# Varying an antibody against 6-carboxy-5,6,7,8-tetrahydropterin synthase

The target is bacterial 6-carboxy-5,6,7,8-tetrahydropterin synthase: MVRLTRAIEFSSSLRYFRPELPEAENARLFGPCVRTHGHNYRLEVTLRGEPDPVTGMVLDLKDLKVVLEREVEARFDHRDLVLDTPYFEKQVPTPENFALLLHRLVAAALPKGLLERTRLYQDADTFVDVVDPERS

The starting antibody Fv, with heavy (HC) and light (LC) chains each numbered sequentially: VH: QITLKESGPTLVKPTQTLTLTCTFSGFSISTAMLRVSWIRQPPGKALEWLALIWSSGAVDNNPSLKSRLTVTKDTSKNQVVLTMTNMDPVDTATYYCAREYGFIPGDYWGQGTLVTVSS VL: DIQMTQSPSSLSTSVGDRVTITCRASQGIFALLAWYQQKPGKAPKLLIYEAVFLRSGVASRFSGSGSGTDFTFTISSLQPEDVATYFCQQNISKPWTFGQGTKLEIK

In silico complex, binder last:
Amino acid sequence: MVRLTRAIEFSSSLRYFRPELPEAENARLFGPCVRTHGHNYRLEVTLRGEPDPVTGMVLDLKDLKVVLEREVEARFDHRDLVLDTPYFEKQVPTPENFALLLHRLVAAALPKGLLERTRLYQDADTFVDVVDPERS
Amino acid sequence: QITLKESGPTLVKPTQTLTLTCTFSGFSISTAMLRVSWIRQPPGKALEWLALIWSSGAVDNNPSLKSRLTVTKDTSKNQVVLTMTNMDPVDTATYYCAREYGFIPGDYWGQGTLVTVSS
Amino acid sequence: DIQMTQSPSSLSTSVGDRVTITCRASQGIFALLAWYQQKPGKAPKLLIYEAVFLRSGVASRFSGSGSGTDFTFTISSLQPEDVATYFCQQNISKPWTFGQGTKLEIK
């Protein structure tokens, strides 16, 4: 049994804002994050499986690169998470919420059971891990 | 121009095995990020997803039907094949193959084939 | 499995009217929802993917909105050729599941 990890980097802008709350309450809850800001994200994707007896691969790394480019980069790179995507209409784009979304998007784009974990960095010091409940 | 066409029997007796073939034109089933789904629609009822085959040959089945379904591909003929065992009159439906590509589901569908299961 | 529930099950209205169809998911699906049009005897045709994005070649009178569990499909001004059954589908969690459909007719 082998784990295979591939990473992708992308940059997005965002803000934390609940439209149902007054501006003063948003400012108290989220501080500077109520203003538009950005992160250089890094997403690590870890697959788990056995190497194929013929090819020696868990998954062709070129195929995994294509998955990350199409599911992550195409959706989020050089985009505002709130204004340019539909995913943060009813939730703020915290690293926790974004990591949960990214995990589900990547998992949907792979054969069932292959994705073990996603790890999202919004900076060098902070990451969020998402694992499937029945695999961890 | 991308087209999909389902072929196979239109009448099957109960307990028999159904085999349907989806033939692609204008696109290779070996293309990365390409998936082929089989979906059925009983007359007047909702669509039901049956299975999905990945470009790698890996298969995801609807768990409610998993023991009855086999999906394979033949890249040399650009075809995907569905086999469904132990057919029953409740399986009477129009059967479709559909292409999924990247994050876009069902971007091209076959015309569908009605399969009637009766004695 | 994620259940998709559409409302209404049928709708009869006039040419030029605004049409609204809703779809509710039994669990959060973020925005991975598609809308299809199906005419009698034909395969479904994809209109909208990812809740809000119009497929290339689809008329601008069609639109979608929503996220999480509650989604809306709108025809801004009904045309005669829009008579069809409309379905939603989630594509976040396998098995993919469809709404039961909304049959749209003209009075």
């Amino acid at each position: 049994m082998v784990r295979l990890t591939r990473a992708i980097e992308f940059s997005s802008s965002l803000r934390y804002f609940r439209p149902e709350l007054p501006e003063a309450e948003n400012a108290r809850l989220f501080g500077p994050c109520v203003r538009t800001h950005g992160h250089n994200y890094r997403l690590e994707v870890t697959l788990r499986g056995e190497p194929d007896p013929v090819t020696g691969m868990v998954l062709d790394l070129k195929d995994l690169k294509v998955v990350l480019e199409r599911e992550v980069e195409a959706r989020f790179d050089h985009r505002d998470l709130v204004l340019d995507t539909p995913y943060f209409e009813k939730q703020v784009p915290t690293p926790e919420n974004f990591a949960l979304l990214l995990h589900r998007l990547v998992a949907a784009a792979l054969p069932k059971g292959l994705l073990e974990r996603t790890r999202l960095y919004q900076d060098a010091d902070t990451f969020v891990d998402v694992v499937d409940p029945e695999r961890s | 121009q991308i087209t999909l066409k389902e072929s196979g029997p239109t009448l099957v007796k109960p307990t028999q095995t159904l085999t349907l073939t989806c033939t692609f034109s204008g696109f290779s089933i070996s293309t990365a990020m390409l998936r082929v789904s089989w979906i059925r629609q009983p007359p007047g009822k909702a669509l039901e997803w049956l299975a999905l085959i990945w470009s790698s040959g890996a298969v995801d089945n609807n768990p409610s039907l998993k023991s009855r379904l086999t999906v394979t591909k033949d890249t040399s003929k650009n075809q995907v094949v569905l086999t469904m065992t132990n057919m029953d009159p409740v399986d009477t439906a129009t059967y479709y193959c559909a292409r999924e590509y990247g994050f876009i589901p069902g971007d091209y569908w076959g015309q569908g084939t009605l399969v009637t299961v009766s004695s | 499995d994620i259940q998709m529930t559409q409302s209404p099950s049928s709708l009869s209205t006039s040419v030029g009217d605004r049409v609204t169809i809703t779809c509710r998911a039994s669990q959060g699906i973020f925005a991975l929802l598609a809308w299809y049009q199906q005419k009698p005897g034909k395969a479904p045709k994809l209109l909208i993917y990812e809740a809000v994005f119009l497929r290339s070649g689809v008329a601008s009178r069609f639109s979608g909105s929503g996220s999480g569990t509650d989604f809306t499909f709108t025809i801004s001004s009904l045309q005669p050729e829009d008579v069809a059954t409309y379905f939603c589908q989630q594509n976040i969690s396998k098995p993919w599941t469809f709404g039961q459909g909304t049959k749209l007719e003209i009075k």

Every structure and binding effect here is predicted, not measured.

## 1. HC Tyr101

Arginine in place of HC Tyr101 is predicted to be harmless. It trades a hydrogen bond and packing with target Arg70 for a close approach between positive charges. The contacts don't explain why this is tolerated. The start remains the working design.

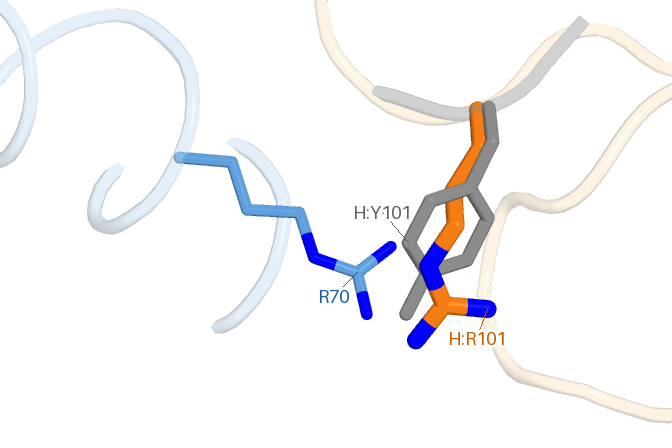
Arginine (orange) in place of HC Tyr101 (gray), with target Arg70 (blue). Throughout, dashed lines are the polar contacts of just the one model drawn; the text follows the consensus of the predictions, so the two can differ.

## 2. LC Phe30

Tryptophan in place of LC Phe30 is expected to help, and becomes part of the working design. Phenylalanine rests on target Leu101 and Arg104. The larger ring keeps Leu101, leaves Arg104 and reaches Tyr87, Gln91, Asn97 and Leu100, which may make for a better fit.

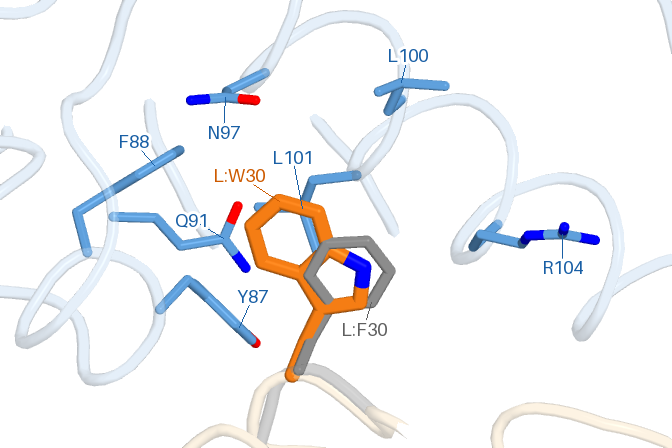
Tryptophan in place of LC Phe30, with target Tyr87, Gln91, Leu101 and Arg104.

## 3. LC Ala31

With leucine in place of LC Ala31, the design is much less likely to bind, by the model. Both residues touch target Pro86 and Tyr87, but LC Trp30 loses target Tyr87 and Asn97, and LC Ser67 loses its hydrogen bond to target Glu89. The bulk probably displaces its neighbors. Alanine stays.

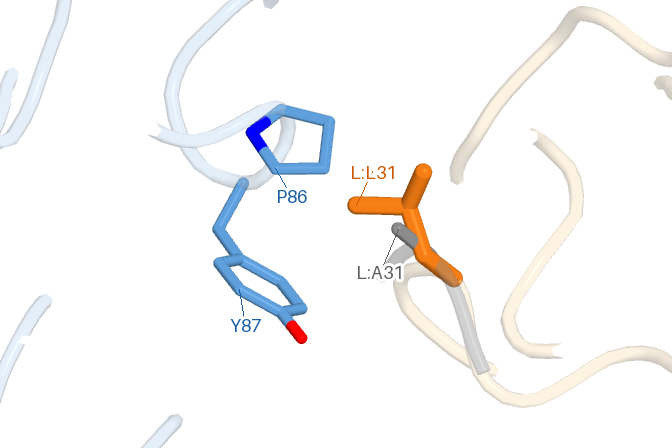
Leucine in place of LC Ala31, with target Pro86 and Tyr87.

## 4. HC Trp54 and LC Trp30

Leucine in place of HC Trp54, with arginine in place of LC Trp30, comes out far behind in the prediction and is dropped. The mutations remove rings lying against target Ala109 to Pro111 and around target Leu101, respectively. No reliable binding arrangement emerges, and neither mutation can be singled out.

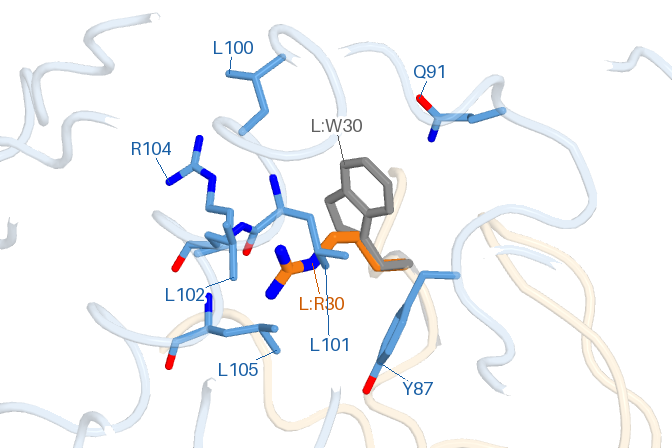
Arginine in place of LC Trp30, overlaid on the earlier pose, with target Tyr87, Leu101 and Arg104.

## 5. HC Trp54 and HC Asp60

Phenylalanine in place of HC Trp54, with tyrosine in place of HC Asp60, is predicted to be very harmful. Both original residues contact target Pro111, and the aspartate hydrogen-bonds to the backbone of target Lys112. The pair may disturb the hold on this loop, but the new contacts are uncertain. Neither is kept.

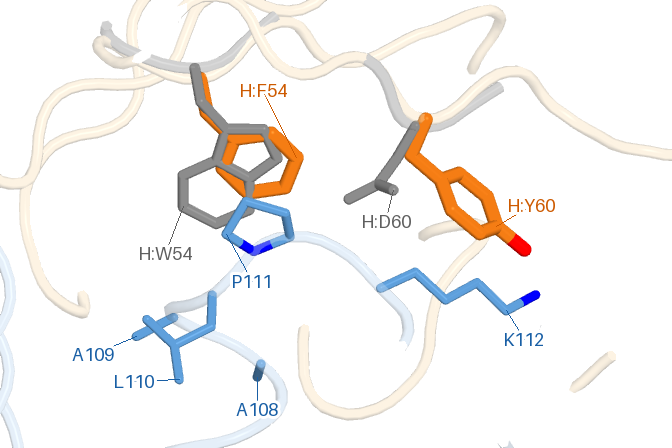
Phenylalanine and tyrosine in place of HC Trp54 and Asp60, overlaid on the earlier pose, with target Ala108 to Lys112.

## 6. HC Ala32

Histidine in place of HC Ala32 comes out about level in the prediction. Contact with target Val66 gives way to packing and a hydrogen bond with target Asp63, apparently an even trade. The working design keeps alanine.

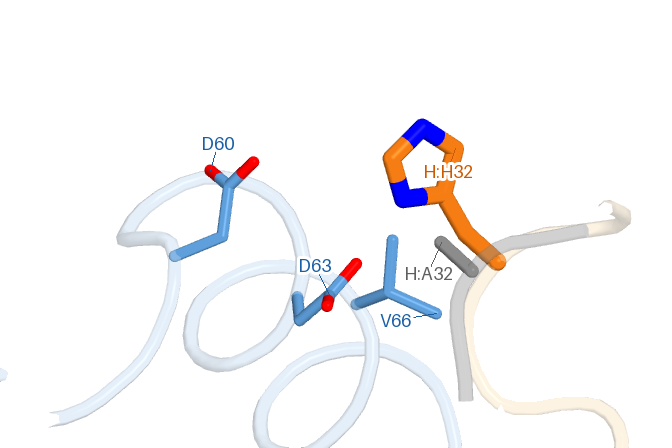
Histidine in place of HC Ala32, with target Asp63 and Val66.

## 7. LC Glu50

Tyrosine in place of LC Glu50 is expected to hurt badly. Glutamate forms a salt bridge with target Arg75 and a hydrogen bond with target Tyr87. The variant cannot be placed reliably, so lost charge and added bulk are both possible causes. Glutamate stays.

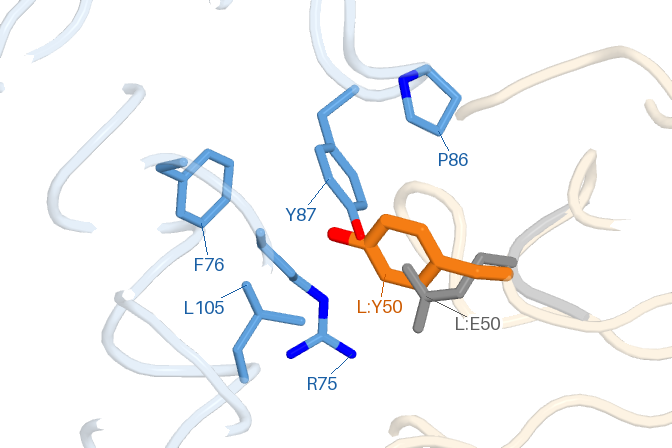
Tyrosine in place of LC Glu50, overlaid on the earlier pose, with target Arg75 and Tyr87.

## 8. LC Ala31

With methionine in place of LC Ala31, the design is expected to be a much weaker binder and is set aside. Contact with target Pro86 and Tyr87 persists, but as with leucine, LC Trp30 loses target Tyr87 and LC Ser67 loses target Glu89. Even a flexible side chain seems too large here.

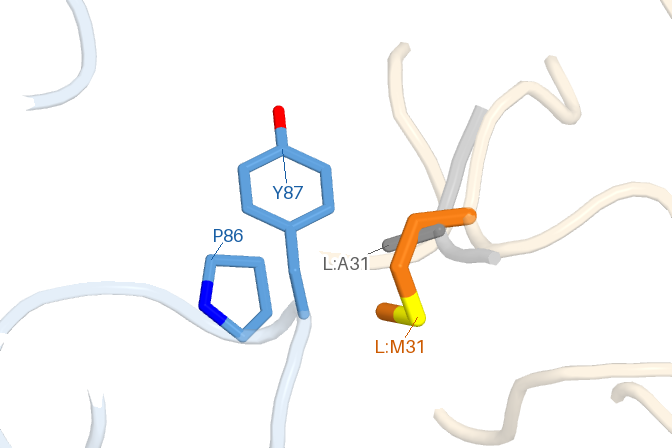
Methionine in place of LC Ala31, with target Pro86 and Tyr87.

## 9. LC Trp30

Tyrosine in place of LC Trp30 comes out ahead in the prediction and is carried forward. It keeps target Tyr87 and Leu101 and regains Arg104, giving up Gln91, Asn97 and Leu100. LC Leu32 and Glu50 now also press against target Tyr87, so the smaller ring may let its neighbors settle closer.

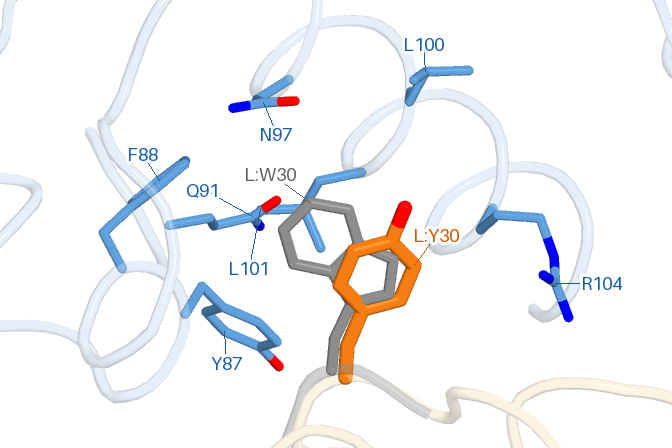
Tyrosine in place of LC Trp30, with target Tyr87, Gln91, Leu101 and Arg104.

## 10. HC Trp54 and LC Tyr30

Leucine in place of HC Trp54, with proline in place of LC Tyr30, leaves the design far less likely to bind, by the model. The rings facing target Pro111 and Leu101 are gone, and no dependable complex is predicted. Proline may also distort its loop, though the effects cannot be separated. Both are discarded.

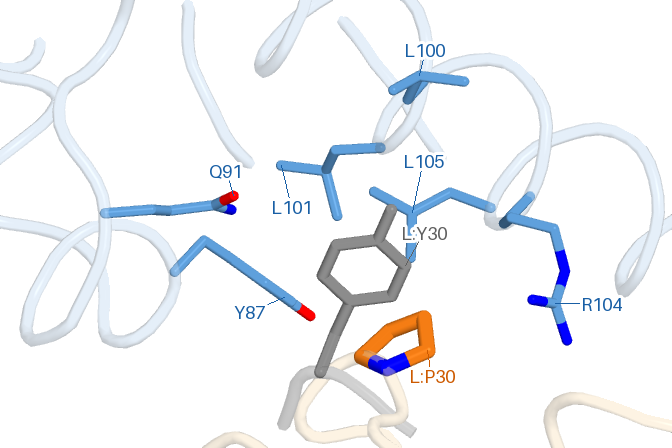
Proline in place of LC Tyr30, overlaid on the earlier pose, with target Tyr87, Leu101 and Arg104.

## 11. HC Met33 and LC Phe53

Isoleucine in place of HC Met33, with tyrosine in place of LC Phe53, is predicted to be helpful. Isoleucine still lies against target Val66 and Arg70. Tyrosine keeps a ring on target Pro86 and adds a hydrogen bond to the backbone of target Asp84, while HC Tyr101 loses its bond to target Arg70. Either mutation could account for the gain, and both join the working design.

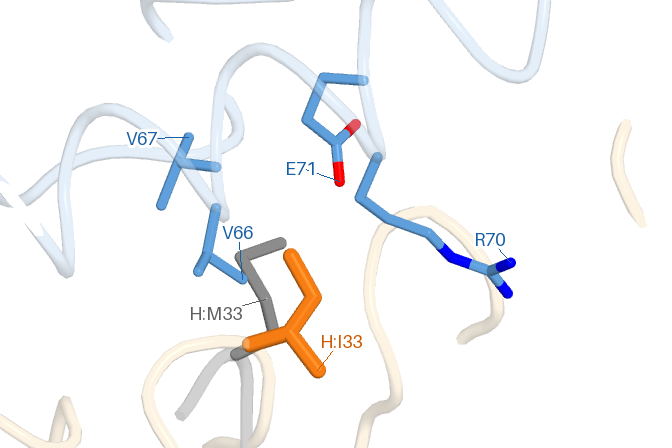
Isoleucine in place of HC Met33, with target Val66, Val67, Arg70 and Glu71.

## 12. LC Ile92

Phenylalanine in place of LC Ile92 falls far behind in the prediction. Isoleucine touches target Arg104 and Leu105, whereas the ring meets only Arg104. LC Lys94 also loses its hydrogen bond to the backbone of target Ala107. This helix seems to suit the compact, branched isoleucine, which stays.

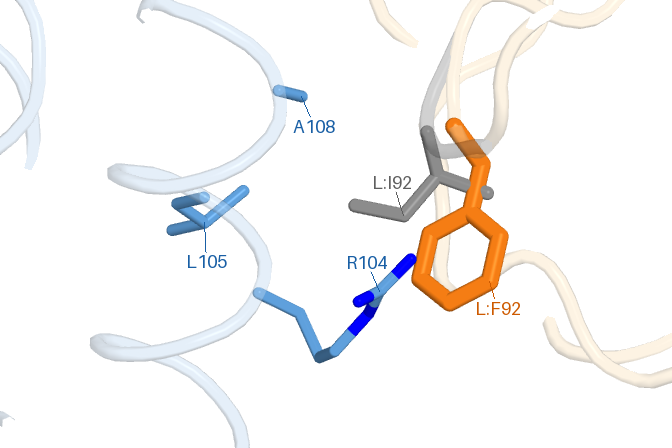
Phenylalanine in place of LC Ile92, with target Arg104, Leu105 and Ala108.

## 13. HC Phe103

Tyrosine in place of HC Phe103 is expected to make little difference. Either residue sits against target Arg70, Glu71 and Arg75 and hydrogen-bonds to Glu71 through its own backbone. The added hydroxyl finds no partner on the target, and phenylalanine is retained.

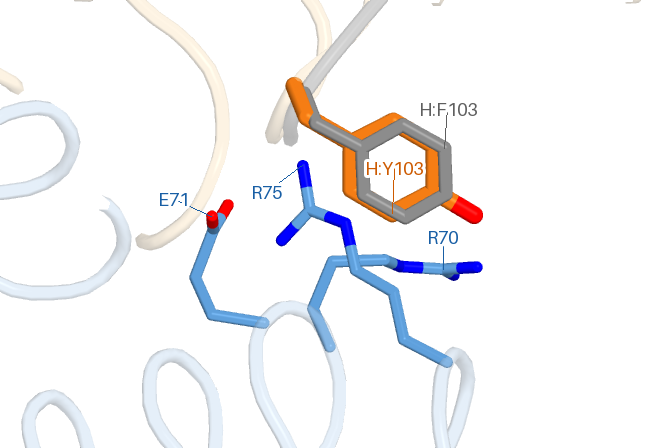
Tyrosine in place of HC Phe103, with target Arg70, Glu71 and Arg75.

## 14. LC Leu32

Valine in place of LC Leu32 is predicted to be harmless, but is not adopted here. Leucine rests on target Tyr87 and Leu105, which the shorter valine hardly reaches. LC Tyr30 and Glu50 also lose their packing against target Tyr87. These contacts appear dispensable, which weakens the explanation offered for design 9.

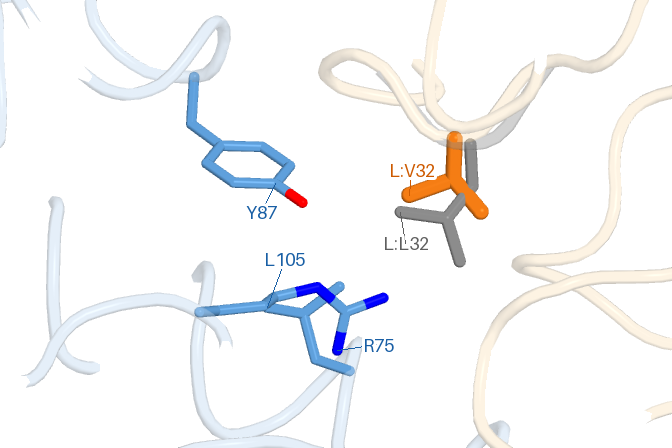
Valine in place of LC Leu32, with target Arg75, Tyr87 and Leu105.

## 15. HC Trp54 and LC Leu32

With phenylalanine in place of HC Trp54 and valine in place of LC Leu32, the antibody is expected to be a stronger binder and becomes the working design. Phenylalanine keeps target Leu110 and Pro111 but releases Ala109, and valine again makes little contact. LC Tyr30 gains target Gln91, while LC Lys94 shifts a hydrogen bond from the backbone of target Ala107 to that of Ala108.

Valine alone is neutral, so phenylalanine probably brings the gain, perhaps only alongside valine. That casts suspicion on the loss of HC Asp60 in design 5, although the surrounding sequence differs.

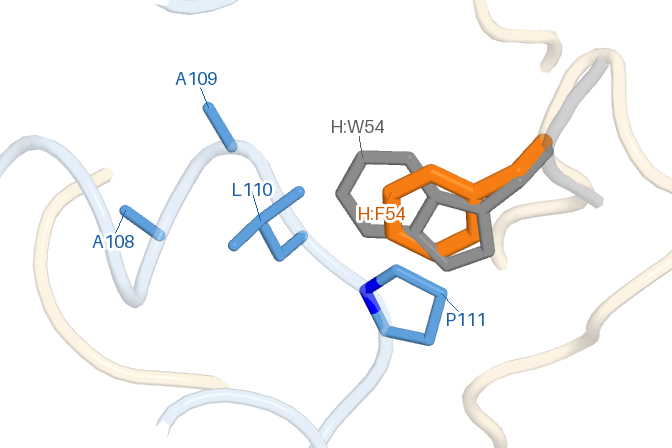
Phenylalanine in place of HC Trp54, with target Ala108 to Pro111.

## 16. LC Asn91

Histidine in place of LC Asn91 leaves the design about as likely to bind, by the model. Both residues merely graze target Ala108, so little seems at stake. Asparagine stays.

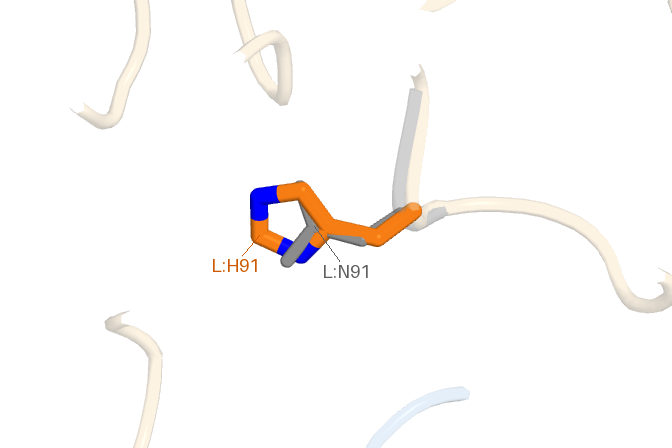
Histidine in place of LC Asn91, with no target residue near enough to draw.

## 17. HC Arg35

Glutamate in place of HC Arg35 is predicted to be neutral and is not kept. Arginine only brushes target Glu71 and Ala109, whereas glutamate forms a salt bridge with target Arg70. Nearby contacts rearrange, and HC Phe103 loses its backbone hydrogen bond to target Glu71, possibly offsetting the new attraction.

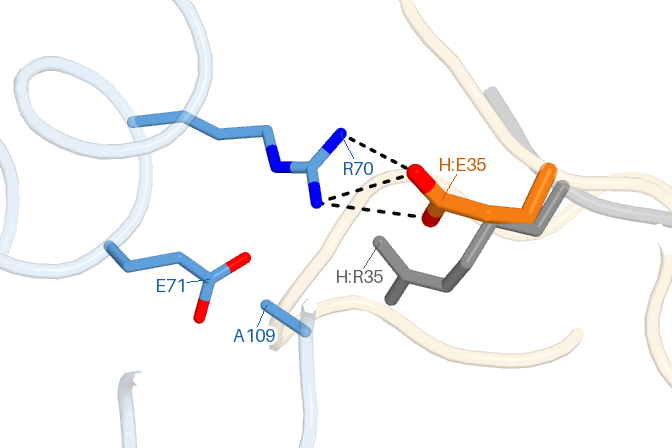
Glutamate in place of HC Arg35, with target Arg70, Glu71 and Ala109.

## What this target wants

Design 15 is the best overall, far ahead of the start in the prediction and with a confidently modelled interface. It carries HC Ile33 and Phe54, and LC Tyr30, Val32 and Tyr53.

Its sequence: VH: QITLKESGPTLVKPTQTLTLTCTFSGFSISTAILRVSWIRQPPGKALEWLALIFSSGAVDNNPSLKSRLTVTKDTSKNQVVLTMTNMDPVDTATYYCAREYGFIPGDYWGQGTLVTVSS VL: DIQMTQSPSSLSTSVGDRVTITCRASQGIYAVLAWYQQKPGKAPKLLIYEAVYLRSGVASRFSGSGSGTDFTFTISSLQPEDVATYFCQQNISKPWTFGQGTKLEIK

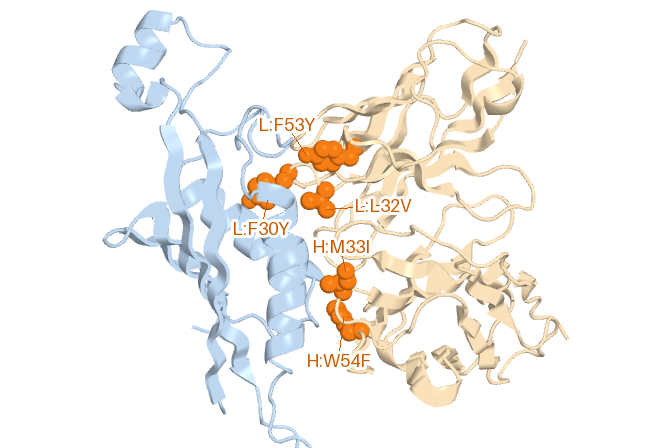
The final complex, with the target pale blue, the binder pale orange and side chains that differ from the start as orange spheres.

The predictions favor medium-sized aromatic rings at two sites: LC Tyr30 against target Leu101 and Arg104, and HC Phe54 against target Leu110 and Pro111. They also favor small LC Ala31 beside target Pro86 and Tyr87, acidic LC Glu50 opposite target Arg75, and branched LC Ile92 on target Leu105. Hydrophobic HC Ile33 and hydrogen-bonding LC Tyr53 are supported as a pair, and HC Asp60 is probably worth preserving.

The mutations tried at HC 32, 35, 101 and 103 and LC 91 leave predicted binding much the same, even when they add a hydrogen bond or salt bridge. The predictions argue against enlarging LC Ala31, putting a ring at LC 50 or 92, or removing the rings at LC 30 and HC 54 together.